Interviewer: The target is HxlR, a bacterial helix-turn-helix transcriptional activator, with the sequence: MAQNQPIDPLFCPTETALGLIGGKWKGMILWCICRKTMRFNELHRIIPDISQRMLTKQLRELEDHKIIVRKVYPQIPPKVEYSLSTHGEALKPILDQLEDWSRSYLEQRQAES

The starting design is a 63-residue minibinder: SEEEKKKLEEKAAQLMAALKALPKYIEEAKKNGEKSLEFERKTMFEEFSEMYAEVLERLKALN

Computed backbone of the complex, before any changes:
Amino acid sequence: MAQNQPIDPLFCPTETALGLIGGKWKGMILWCICRKTMRFNELHRIIPDISQRMLTKQLRELEDHKIIVRKVYPQIPPKVEYSLSTHGEALKPILDQLEDWSRSYLEQRQAES
Amino acid sequence: SEEEKKKLEEKAAQLMAALKALPKYIEEAKKNGEKSLEFERKTMFEEFSEMYAEVLERLKALN
Repeated sequence: MAQNQPIDPLFCPTETALGLIGGKWKGMILWCICRKTMRFNELHRIIPDISQRMLTKQLRELEDHKIIVRKVYPQIPPKVEYSLSTHGEALKPILDQLEDWSRSYLEQRQAES
Repeated sequence: SEEEKKKLEEKAAQLMAALKALPKYIEEAKKNGEKSLEFERKTMFEEFSEMYAEVLERLKALN
């Protein structure tokens, strides 16, 4: 009987993961939020090269994918905070390992120069 | 339900209080040259306005 089925290209788990957290800004944003709950102006201060509109877009995408949680406090003064979701907490050790790999890779490439 | 209506009325009151306060905090950030904080507070005003409108719509549907 037919045992070999082609892999559905829309069902590649590695591609899915890169789509959720990849791109120019999401790594830096997640690095910050993994360290503590963040407000918008705190993130922008740490990542000054991102525009305010792009930071808004990146945060919305991460929230839409349920990697982060946006908490709204209509208190006085009002505040909005960003923290890791359950999915984001599960992702944190993977990001730590990726950071370790990247640091080692960069050191090895520097030694090759 | 009557409990759902009460919770929505409380949320509407919280949102309206925040909306009334935000113009002062936006102006303070602007005067202090704190551009990111000013932007954050303006974004809160827009979002809280949308949330308030949604709460009012849900209250209308319960009546």

Where do they meet?

Designer: The binder's first helix lies along a target loop containing Pro74, Ile76, Pro77 and Pro78. Its second helix crosses the neighbouring strands, at the target's Arg70, Val72 and Val80, and reaches a largely helical region around the target's Arg39, Phe40, His44 and Gln52. All structures and outcomes here are computer predictions rather than measurements.

Interviewer: The first step is E40W. What does the binder's Glu40 touch?

Designer: It forms a salt bridge with the target's Arg39 and rests against its Phe40. The change is predicted to impair binding severely. The model cannot place the variant reliably, but lost charge and added bulk are plausible causes.

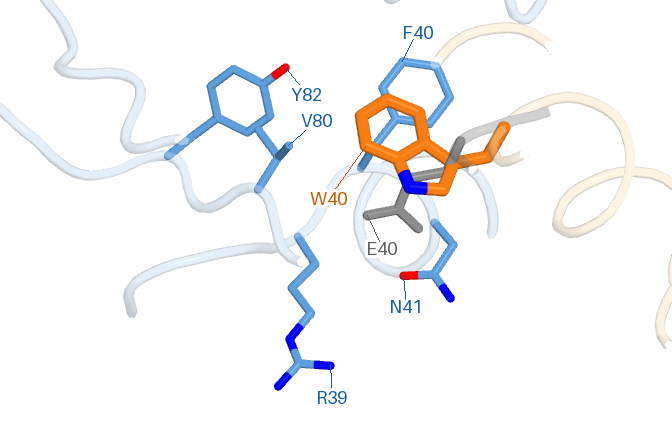
E40W near the target's Arg39 and Phe40, with the old side chain gray, the new one orange and target residues blue. In every panel, a dashed line is a polar contact in that particular model; a bond that most other predictions lack is treated as absent in the text.

Interviewer: What about E47K, further along that helix?

Designer: Glu47 pairs with the target's Arg70. Reversing its charge is expected to hurt, so we leave it. No dependable pose emerges, though a lysine would probably repel that arginine.

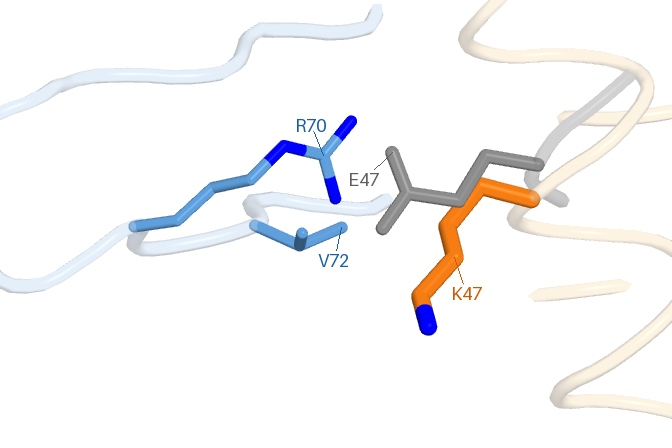
E47K with the target's Arg70 and Val72.

Interviewer: And E40D, which shortens the acid beside the target's Arg39 and Phe40?

Designer: That is predicted to be neutral, and Glu40 stays. Aspartate still meets the target's Phe40 but forms its salt bridge with Arg70 instead. An acid here can apparently use either arginine.

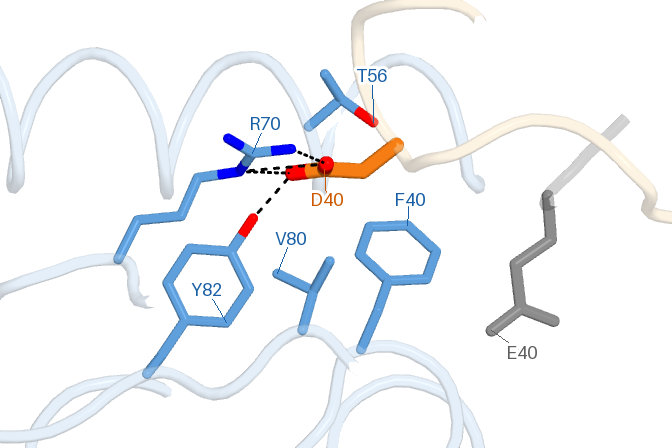
E40D with the target's Phe40 and Arg70, the old binder laid onto the new pose.

Interviewer: E47L puts a hydrocarbon in place of the glutamate paired with the target's Arg70. What happens?

Designer: It is a predicted gain and becomes the best design so far. Leucine lies against the target's Arg70 and Val72, while the binder's Glu40 gains a hydrogen bond to the backbone of the target's Phe40. Arginine has a greasy stem, and covering it and the valine may be worth more than the salt bridge.

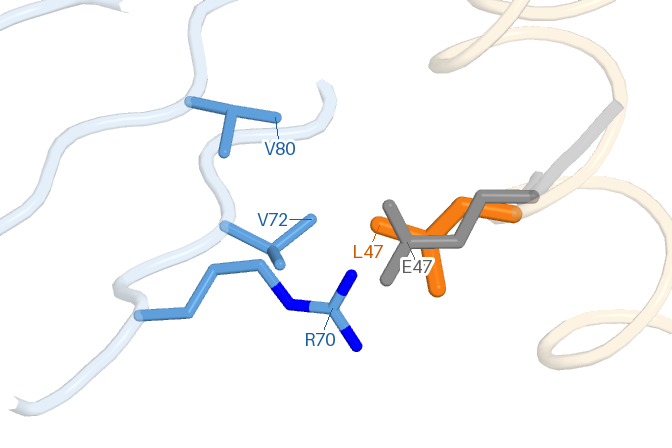
E47L with the target's Arg70, Val72 and Val80.

Interviewer: How does the pair T43M/M44Q fare?

Designer: Thr43 has no lasting contact, and Met44 touches the target's Pro78, Lys79 and Val80. Together the changes are predicted to improve binding, and both carry forward. Met43 reaches the target's Phe40 and Thr56, while Gln44 keeps Pro78 and Val80. The binder's Arg41 also gains a hydrogen bond to the backbone of the target's Pro78. The added reach may matter, but neither change can be credited alone.

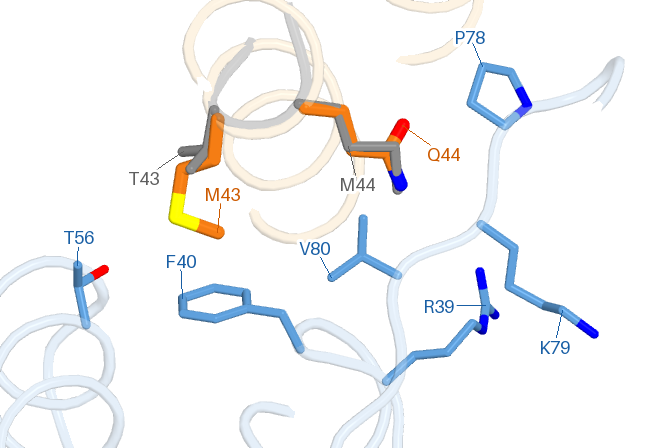
T43M/M44Q with the target's Phe40, Thr56, Pro78 and Val80.

Interviewer: What does F39H do?

Designer: The binder's Phe39 sits against the target's Phe40 and Gln52. Histidine is predicted to be harmful and is dropped. It keeps both neighbours and hydrogen-bonds to the target's Thr56, but the binder's Glu40 loses its backbone hydrogen bond. A polar ring may suit this spot less well than a nonpolar side chain.

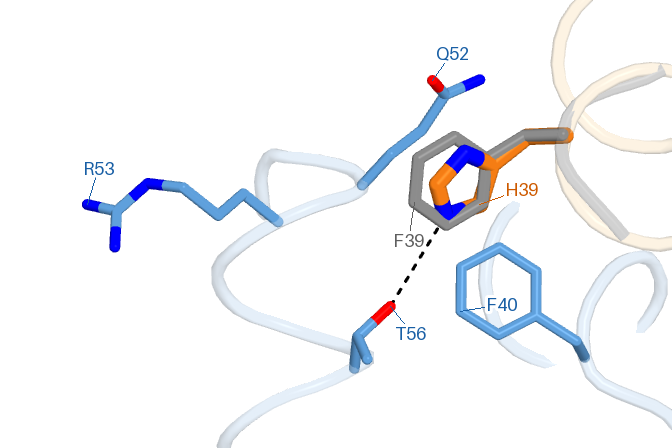
F39H with the target's Phe40, Gln52 and Thr56.

Interviewer: And L15V, on the first helix?

Designer: Leu15 leans on the target's Pro74. Valine is predicted to make little difference, so leucine remains. The proline contact survives, and the binder's Ala18 picks up the target's Pro78 while its Met43 and Phe48 lose Thr56 and Val80. Those shifts may cancel out.

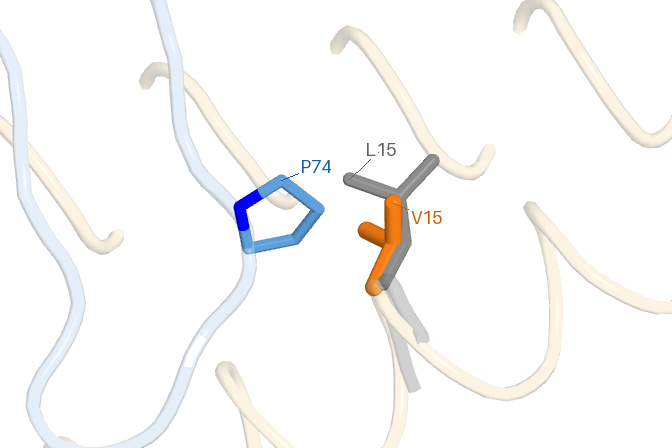
L15V with the target's Pro74.

Interviewer: What about E40F?

Designer: By now Glu40 bridges to the target's Arg39, touches its Phe40 and Asn41, and hydrogen-bonds to the Phe40 backbone. Phenylalanine brings a large predicted loss and is discarded. There is no trustworthy pose to inspect, but like tryptophan it is bulky and uncharged, and cannot make those polar interactions.

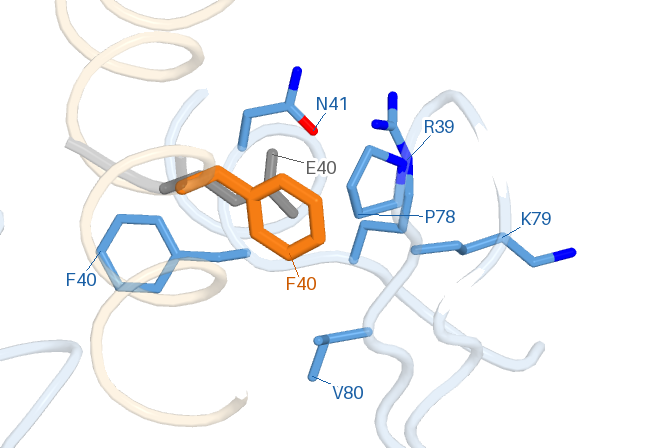
E40F with the target's Arg39, Phe40 and Asn41, the variant laid onto the earlier design's pose.

Interviewer: A18V adds two methyl groups. Where do they go?

Designer: Ala18 faces the target's loop, touching Pro74 in the best design so far. Valine is expected to help greatly, and we keep it. It contacts both Pro74 and Pro78, probably filling space that alanine leaves between their nonpolar rings. The binder's Leu15, Tyr25 and Phe48 give up the target's Pro74, Pro78 and Val80, respectively, so a snug fit may count for more than sheer contact.

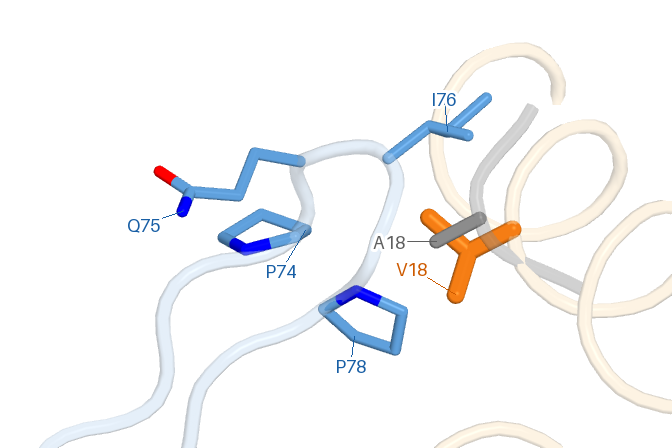
A18V with the target's Pro74, Ile76 and Pro78.

Interviewer: What comes of F48M?

Designer: Phe48 lies against the target's Val72, Pro74 and Pro78. Methionine is predicted to be deleterious, so the ring stays. The same neighbours remain, and the binder's Val18 even adds the target's Gln75, so the contacts don't explain it. Perhaps a flat, rigid ring fits the prolines better than a flexible chain.

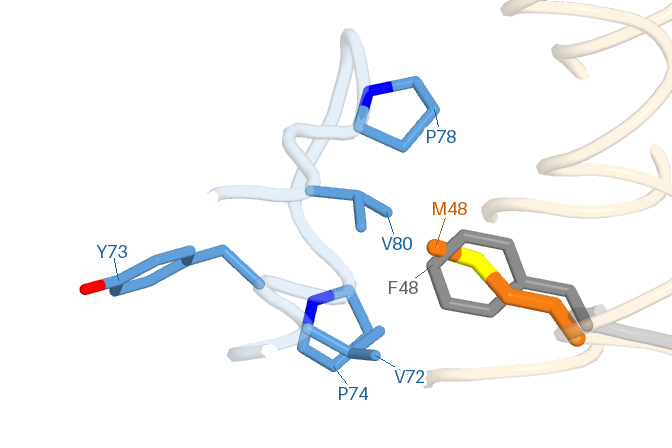
F48M with the target's Val72, Pro74 and Pro78.

Interviewer: And F48V, a branched side chain for the ring against that valine and those prolines?

Designer: It too is expected to hurt and is set aside. Val48 only grazes the target's Val72 and misses the prolines. Other contacts rearrange, with the binder's Gln44 gaining a hydrogen bond to the target's backbone and its Glu40 losing one. Valine seems too short to stand in for the ring.

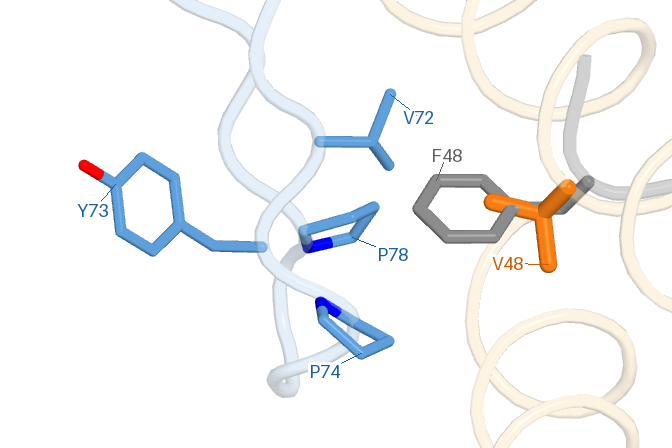
F48V with the target's Val72, Pro74 and Pro78.

Interviewer: How about K11H?

Designer: Lys11 just brushes the target's Pro74. The change is predicted to be harmless but no improvement, and is not kept. Histidine makes no consistent contact, which suggests this position lies at the margin.

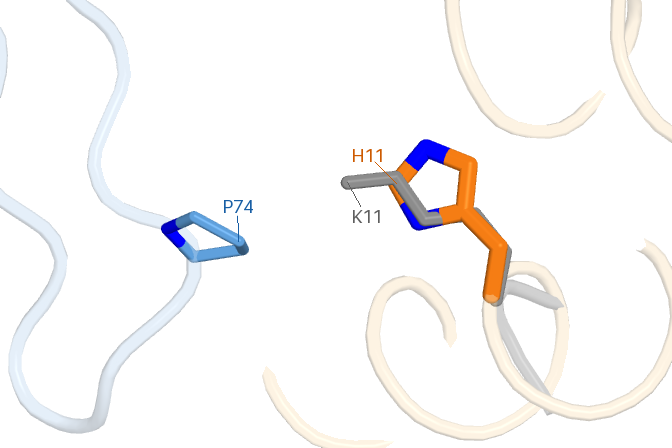
K11H with the target's Pro74.

Interviewer: What does the larger side chain of M51W do?

Designer: Met51 covers the target's Val72. Tryptophan is predicted to be neutral, so methionine stays. The ring extends to the target's Pro74, and the binder's Glu40 moves its backbone hydrogen bond from the target's Phe40 to Asn41. There seems to be room here, but little reward for filling it.

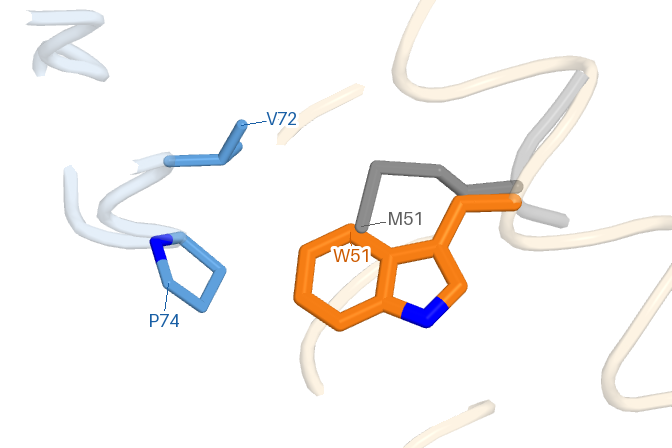
M51W with the target's Val72 and Pro74.

Interviewer: F39M again replaces the ring beside the target's Phe40 and Gln52. With what result?

Designer: It is predicted to be beneficial and joins the best design so far. Met39 keeps the target's Gln52 and trades Phe40 for His44. The binder's Glu40 gains hydrogen bonds to the backbone and side chain of the target's Asn41, and its Leu47 shifts from Val72 to Val80. Meanwhile the binder's Lys35 loses a backbone hydrogen bond to the target's Gln52, and its Met43 loses Thr56. A flexible nonpolar chain may let the helix settle in a way that favors Glu40.

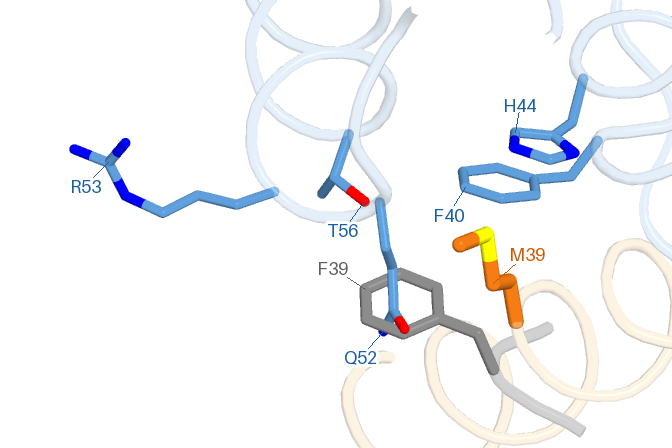
F39M with the target's Phe40, His44 and Gln52.

Interviewer: What about introducing an acid with A17D?

Designer: Ala17 hardly reaches the target's Ile76. Predicted binding is about the same, and alanine stays. Aspartate is just as peripheral, probably facing mostly solvent, though elsewhere the binder's Met43 picks up the target's Val80.

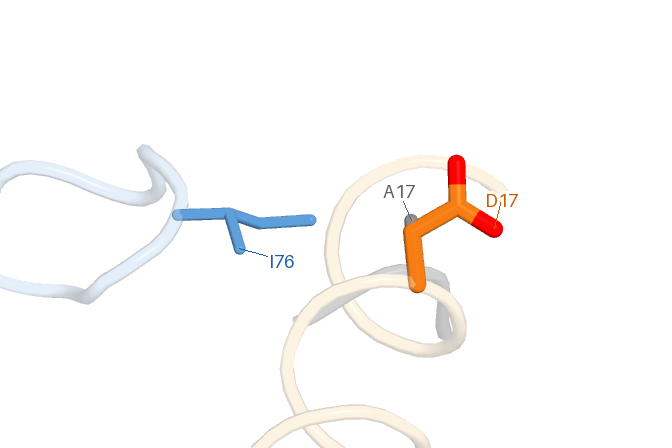
A17D with the target's Ile76.

Interviewer: And A17R, the opposite charge for that alanine at the edge of the target's Ile76?

Designer: Also predicted to be neutral, and not adopted. Arginine only skims the isoleucine, while the binder's Tyr25 regains the target's Pro78. Charge appears to matter little here.

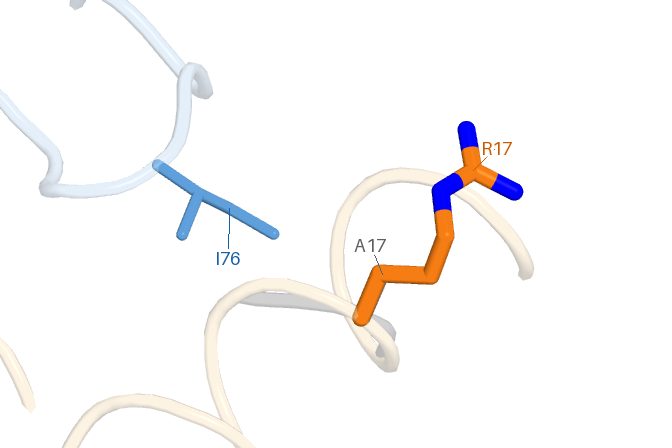
A17R with the target's Ile76.

Interviewer: Which design is best overall?

Designer: The one carrying A18V/F39M/T43M/M44Q/L47 in place of Glu47, that is, A18V/F39M/T43M/M44Q/E47L. It is predicted to bind far better than the start, with a confidently modelled interface. Its sequence is: SEEEKKKLEEKAAQLMAVLKALPKYIEEAKKNGEKSLEMERKMQFELFSEMYAEVLERLKALN

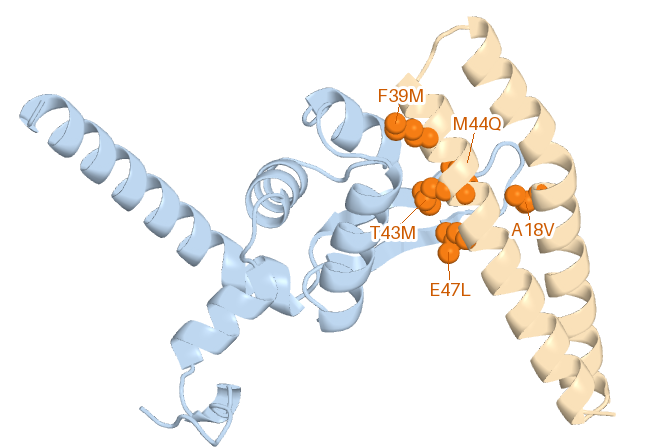
The final complex, with the target pale blue, the binder pale orange and side chains that differ from the start as orange spheres.

Interviewer: So what does this target want from a binder?

Designer: The predictions favor close nonpolar cover for its loop and strands. That means valine at binder position 18 against the target's Pro74 and Pro78, phenylalanine at 48 across those prolines and Val72, and leucine at 47 against Arg70. The binder's Ala21, Leu22 and Tyr25 cover more of the loop.

On the helical side, they favor an acid at binder position 40, where glutamate engages the target's Arg39, Phe40 and Asn41, and methionine at 39 beside its His44 and Gln52. The binder's Met43 and Gln44 are supported as a pair. Its positions 11, 15, 17 and 51 tolerate the changes tried without predicted gain.

Above all, the predictions argue against aromatics at binder position 40, and also against lysine at 47, histidine at 39, and giving up the ring at 48 for methionine or valine.